# A helical minibinder on the acidic face of a hemerythrin domain

An arginine near the target's C terminus stood out in a site otherwise dominated by acidic side chains. The target was a bacterial hemerythrin HHE cation binding domain-containing protein, and the binder was a two-helix miniprotein of 63 residues. Every structure and binding outcome described here was predicted by computation, not measured.

Target sequence: MSTIFEKLREDHEVQRELMNSIASTSGDESVRREQMKLLKEELTEHAAAEERHFYSKLMAHDNSQDKARHSVAEHKDIDDLVEELETIDMSSPQWLQKFKDLKHLVEHHLEEEEQEVFQVAGKELTDNQKEVLAEKYDNDMERRRSA

Starting binder: MTEKEIEIKILLKKLKRRIKVVLGMGKQLKKKGGTEKTIRVVPILIKRFIKRVKNQIKKVLKQ

The predicted pose of the binder on its target:
Amino acid sequence: MSTIFEKLREDHEVQRELMNSIASTSGDESVRREQMKLLKEELTEHAAAEERHFYSKLMAHDNSQDKARHSVAEHKDIDDLVEELETIDMSSPQWLQKFKDLKHLVEHHLEEEEQEVFQVAGKELTDNQKEVLAEKYDNDMERRRSA
Amino acid sequence: MTEKEIEIKILLKKLKRRIKVVLGMGKQLKKKGGTEKTIRVVPILIKRFIKRVKNQIKKVLKQ
Repeated sequence: MSTIFEKLREDHEVQRELMNSIASTSGDESVRREQMKLLKEELTEHAAAEERHFYSKLMAHDNSQDKARHSVAEHKDIDDLVEELETIDMSSPQWLQKFKDLKHLVEHHLEEEEQEVFQVAGKELTDNQKEVLAEKYDNDMERRRSA
Repeated sequence: MTEKEIEIKILLKKLKRRIKVVLGMGKQLKKKGGTEKTIRVVPILIKRFIKRVKNQIKKVLKQ
């Protein structure tokens, strides 16, 4: 049985590798556009399901609610930067520079979750709760990806 | 060709395009000395694309 942390880490690895690939594009607008569409879907769906199931649980605990609020605020910052990228010509050098800013923000956010938030959550949740959250997260992601 | 058949054909064409993009990504990452984690992301994404298209086709057939 997988835990919520294993499920979130799997999605984090997908995001990291997509961002690595996009950052390595050399102005091929077709490839960059398709990979960016996929990244936006992964970021948006992950953040929504993570907030609904994982962070909603952490918000109920005094020891984790400040970290949960901080992480959710970072989701908004990431959304804003993704929206900004959509206003820039994807073939331009300015697009790639702004994309690297997004990549750094997302990497920082994922690192904070994995190193700080997951550690606090691991002390607050039982093994059964970790497995139940994984199932709820998976079901929600399947529904979102099927829309 | 029926309306449902056209919709399903569009969904399958979109699936083919996304698989091609992710396979190209895998080649690029492997060229740069990708790790076992890097290589695992490709099949994860392909599995998600197939499941999504299966569910979308089910919706079309229920219309």

Each design was compared with the parent sequence, meaning the best one so far. Substitutions always refer to the binder.

## The middle of the acidic face

The first design, V41L, enlarged a helix 2 valine that lay against target E13, V14 and E17. Predicted binding was reduced. The leucine kept V14 and E17 but lost E13, and binder L45 slipped off target L38, suggesting that the longer side chain fitted this close approach poorly.

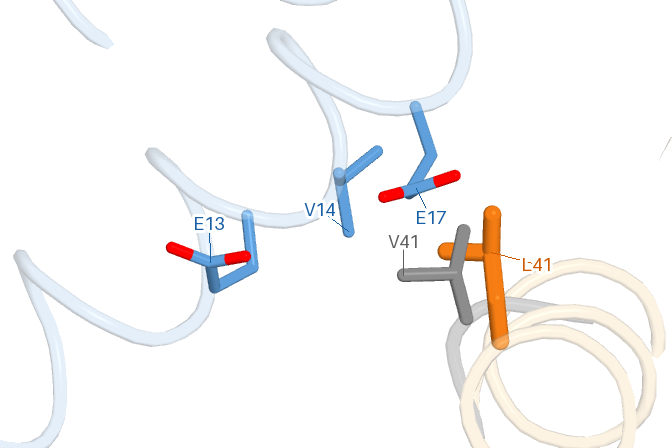
V41L with target E13, V14 and E17, showing the old side chain in gray, the new one in orange and target residues in blue. These views use one predicted model apiece and draw its polar contacts as dashes; the text goes by what most predictions agree on, which may be fewer bonds.

Next, R18M, M25Y and R52E came together. Binder R18 had paired with target E41, M25 had rested on target L18 and S21, and R52 had bridged target E41 and E45 while touching R145 and the A147 backbone. The combination was predicted to diminish binding severely. No reliable pose emerged, so blame could not be assigned, although losing two positive charges and adding a negative one probably suited this acidic surface badly.

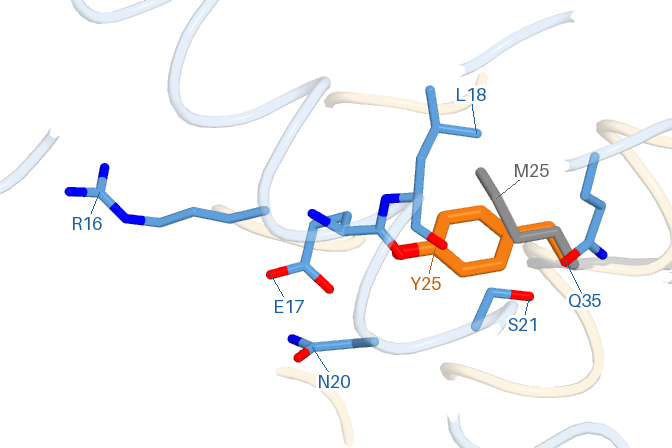
M25Y, laid onto the earlier design's pose, with target R16, E17, L18, N20, S21 and Q35.

R18Y alone replaced the arginine paired with target E41. The modelled interaction got weaker. The tyrosine settled against target L38 while binder L45 lost it, an exchange that apparently did not repay the missing salt bridge.

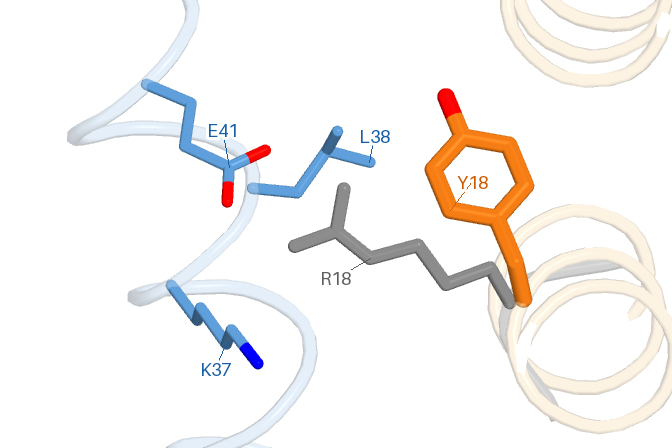
R18Y with target K37, L38 and E41.

R18W put a larger ring in place of the same partner of target E41. Predicted binding was again reduced. Tryptophan found no lasting contact, and binder R52 lost its bridge to target E45. Position 18 seemed to need charge more than bulk.

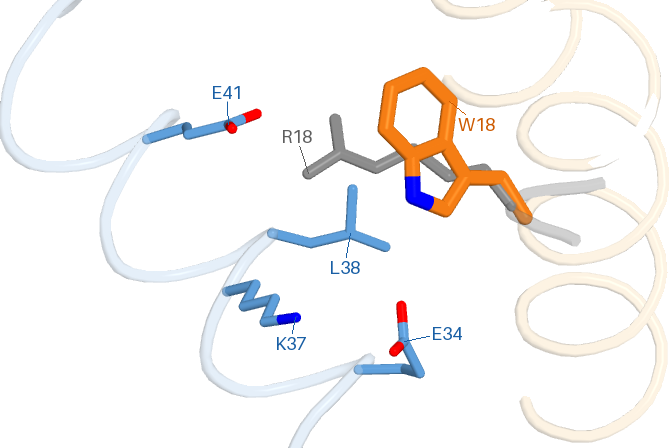
R18W with target E34, K37, L38 and E41.

F49Y added a hydroxyl to the helix 2 ring that covered target L38. Predicted binding was essentially unchanged. The tyrosine kept L38 and hydrogen-bonded to target E42, but polar groups give up water to form such bonds, which may have cancelled the gain. The starting sequence remained the parent.

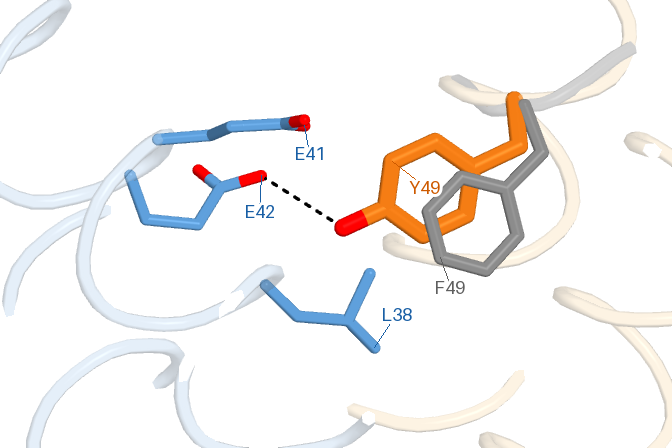
F49Y with target L38, E41 and E42.

## The two ends of the site

V22A, M25L and K32Q altered helix 1, where V22 grazed target L38, M25 lay on target L18 and S21, and K32 brushed target S24. The modelled interaction stayed about the same. Binder A22 made no persistent contact, L25 kept only target L18, and Q32 hydrogen-bonded to S24. Small losses and gains may have balanced, and none of these substitutions was kept.

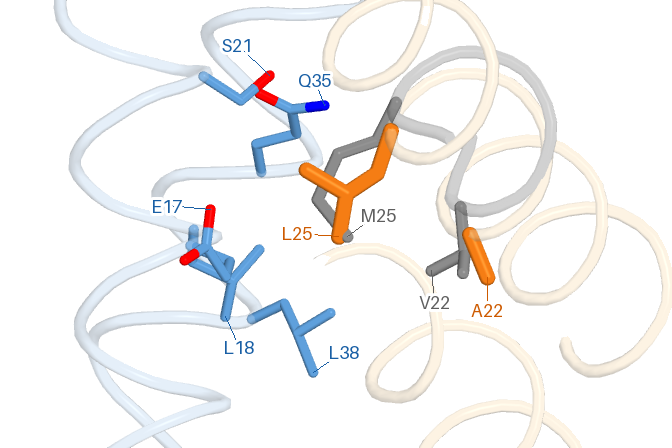
M25L and V22A with target E17, L18, S21, Q35 and L38.

R52T shortened the helix 2 arginine that bridged target E41 and E45, lay against R145 and hydrogen-bonded to the R145 and A147 backbone. It was predicted to boost binding greatly. Threonine kept only the packing against R145, but binder N55 gained a hydrogen bond to target E142 and binder Q56 settled onto target S146. A compact, neutral residue probably let the helix sit better against the target's C terminus, where a long cation had crowded another arginine. This design became the parent sequence.

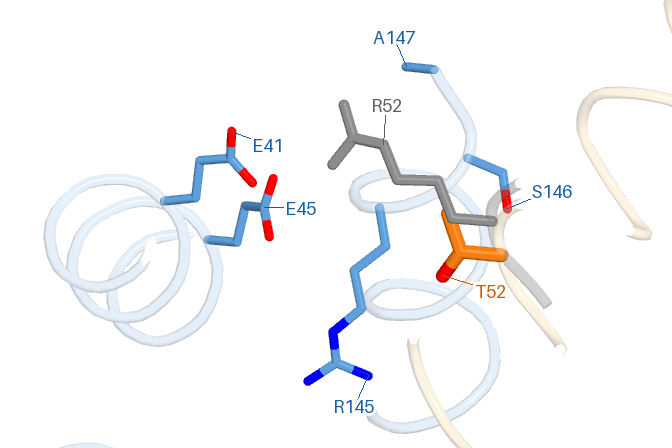
R52T with target E41, E45, R145, S146 and A147.

## Around target L18 and S21

M25L was then made alone, replacing the methionine on target L18 and S21. Predicted binding was reduced. Leucine only skimmed target E17, L18, S21 and Q35, and binder L29 lost target N20 and S21. Flexible, unbranched methionine probably followed this surface better, and the accompanying substitutions may have masked that cost earlier.

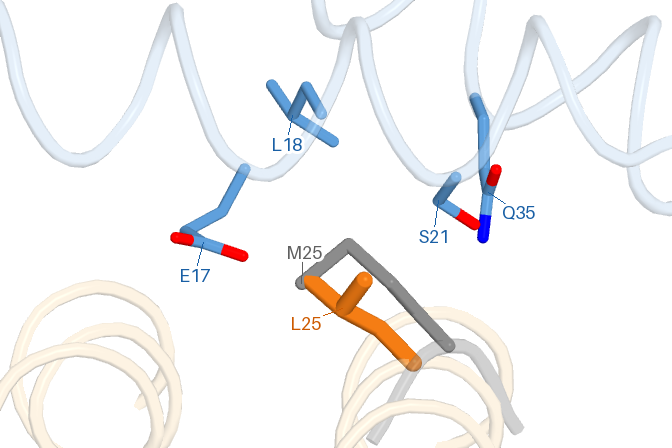
M25L with target E17, L18, S21 and Q35.

Another design combined K14E, V21T and M25L. Binder K14 had no regular partner, V21 leaned on target E34, and M25 covered target L18 and S21. The modelled interaction got weaker. Binder E14 formed a salt bridge with target K37, and T21 touched target E34 and Q35. However, the loose leucine and the lost L29 contacts recurred, making M25L a plausible cause.

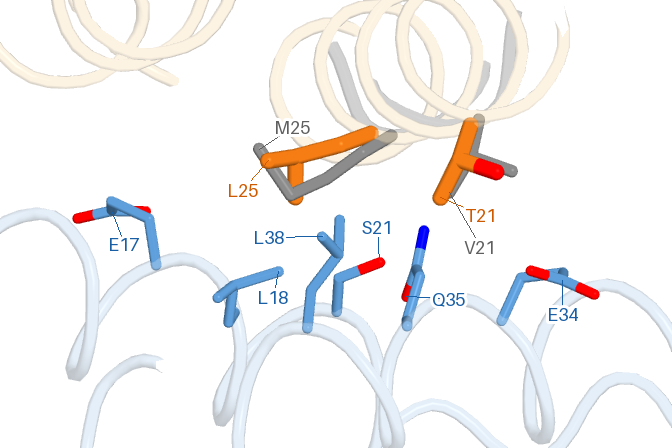
M25L and V21T with target E17, L18, S21, E34, Q35 and L38.

G24D gave a side chain to a helix 1 position with no stable target contact. Predicted binding was effectively unchanged. The aspartate also stayed clear of the target, which probably explained why its charge was tolerated. The R52T design remained the parent.

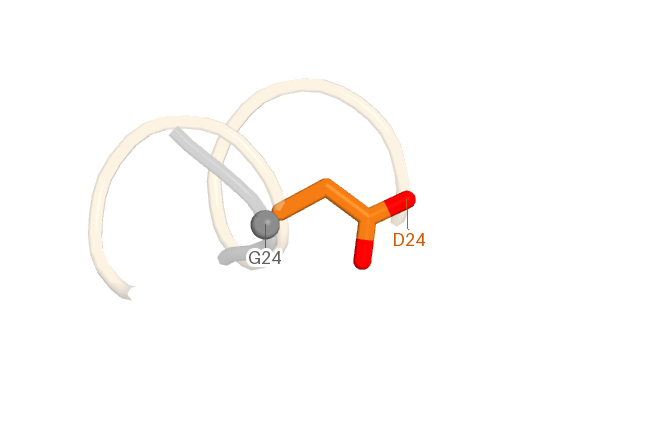
G24D, with no target residue close enough to be drawn.

## The polar margins

R18E, F49H and T52S replaced, respectively, the partner of target E41, the ring on target L38 and the threonine against target R145. Together they were predicted to diminish binding. Binder E18 had no consistent partner, H49 hardly reached L38, and S52 hydrogen-bonded to the R145 backbone. The charge reversal fitted the earlier results at position 18, but poorer hydrophobic packing could also have contributed.

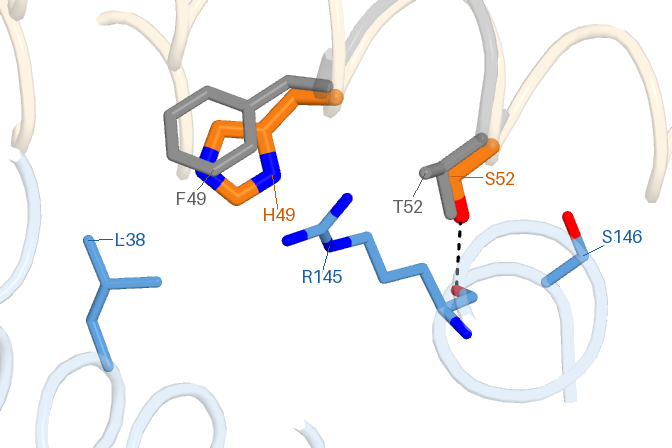
T52S and F49H with target L38, R145 and S146.

K32R, T38S and Q56F came next. Binder K32 had rested on target S24, T38 had hydrogen-bonded to target E17, and Q56 had lain on target S146 and bonded to its backbone. The modelled interaction got much weaker. Binder R32 turned to pair with E17, S38 scarcely touched that glutamate, and F56 lost S146. Binder M25 and L29 also left target S21. Both ends of the interface seemed to loosen, though no substitution was isolated.

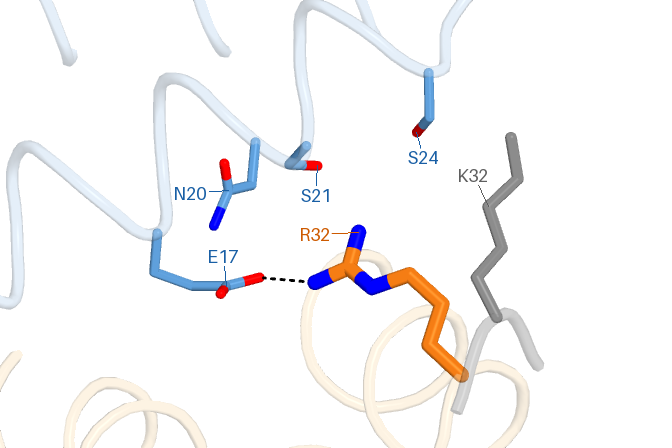
K32R with target E17, N20, S21 and S24.

V21T, P43K and K59Q changed a valine on target E34, a proline without a steady partner and a lysine bonded to the target S146 backbone. Predicted binding was improved. Binder T21 touched both E34 and Q35, K43 stayed off the target, and Q59 only brushed S146, while binder Q28 gained hydrogen bonds to target S21, S24 and Q35. Threonine may have suited its polar neighbours, and removing proline may have steadied helix 2, but the credit could not be divided. All three were carried into the new parent sequence.

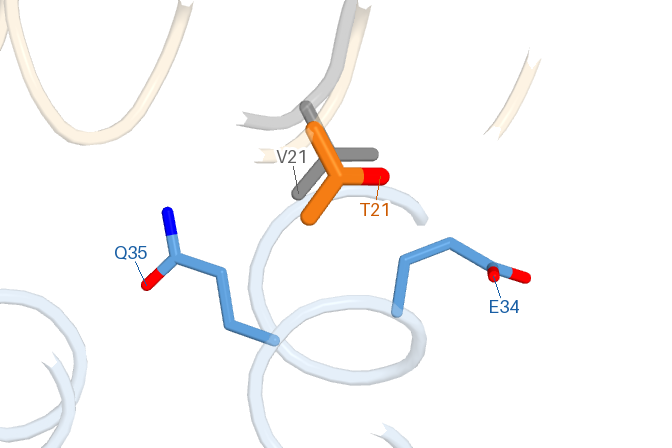
V21T with target E34 and Q35.

On this parent, M25L again replaced the methionine lying on target L18 and S21. It was predicted to diminish binding. Leucine retained only L18, binder Q28 lost target S24, and binder K37 lost its salt bridge to target E13. Methionine's reach again appeared to help seat its neighbours.

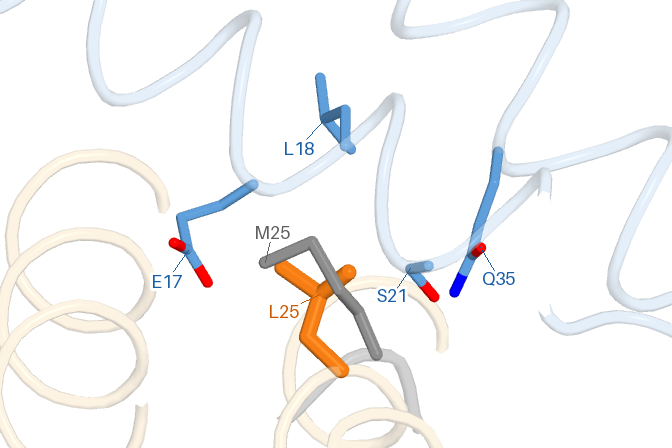
M25L with target E17, L18, S21 and Q35.

I57V trimmed a helix 2 residue that made no sustained contact with the target. The modelled interaction hardly changed. Valine was likewise uninvolved, as expected for a position away from the interface, and it was not kept.

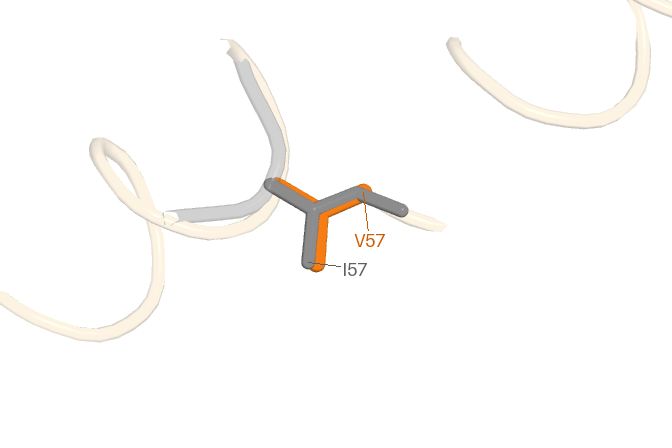
I57V, with no target residue close enough to be drawn.

Q28E, I44P and Q56L replaced the glutamine bonded to target S21, S24 and Q35, the isoleucine on target E10, and the glutamine on target S146. Predicted binding was sharply reduced. The pose shifted, leaving binder E28 and L56 without partners and P44 against target R145. A mid-helix proline, an added negative charge and the loss of glutamine hydrogen bonds were all plausible causes.

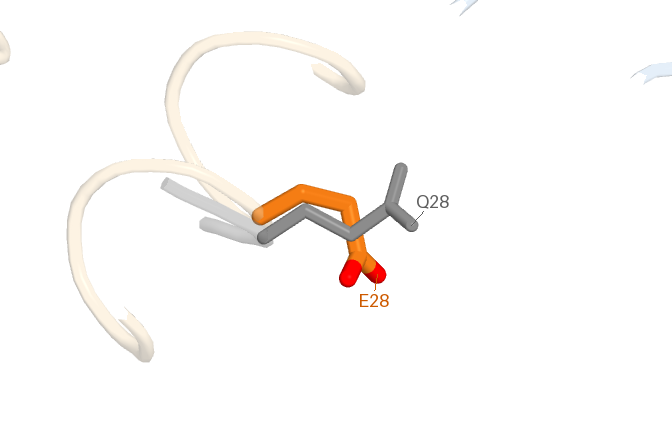
Q28E, with the old binder laid onto the new pose and no target residue close enough to be drawn.

## The interface as a whole

The best design carried V21T, P43K, R52T and K59Q. Its interface was modelled with confidence, and its predicted binding was far stronger than that of the starting sequence.

Final binder: MTEKEIEIKILLKKLKRRIKTVLGMGKQLKKKGGTEKTIRVVKILIKRFIKTVKNQIKQVLKQ

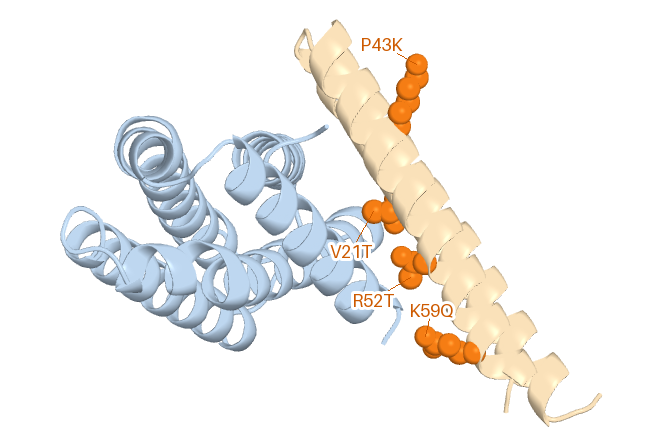
The final complex, with the target in pale blue, the binder in pale orange and side chains that differ from the start as orange spheres.

The predictions favored positive binder residues facing the target's carboxylates: R17 on E34, R18 on E41, K37 on E13, K51 on E142, and R48 on E10, D11 and E42. Of these, only R18 was varied. The exception was position 52, where a small, neutral threonine beside target R145 did much better than arginine despite forgoing salt bridges.

The hydrophobic contacts favored a close fit, with methionine at 25 on target L18 and S21, valine at 41 on target V14, and phenylalanine or tyrosine at 49 on target L38. Binder L29, I44 and L45 completed the packing, while Q28, T38, N55 and Q56 supplied hydrogen bonds around the edges.

The predictions argued against aromatic residues at 18 and leucine at 25 or 41. Less certainly, since these appeared only in combinations, they also argued against glutamate at 18, 28 or 52, hydrophobic residues at 56 and proline at 44.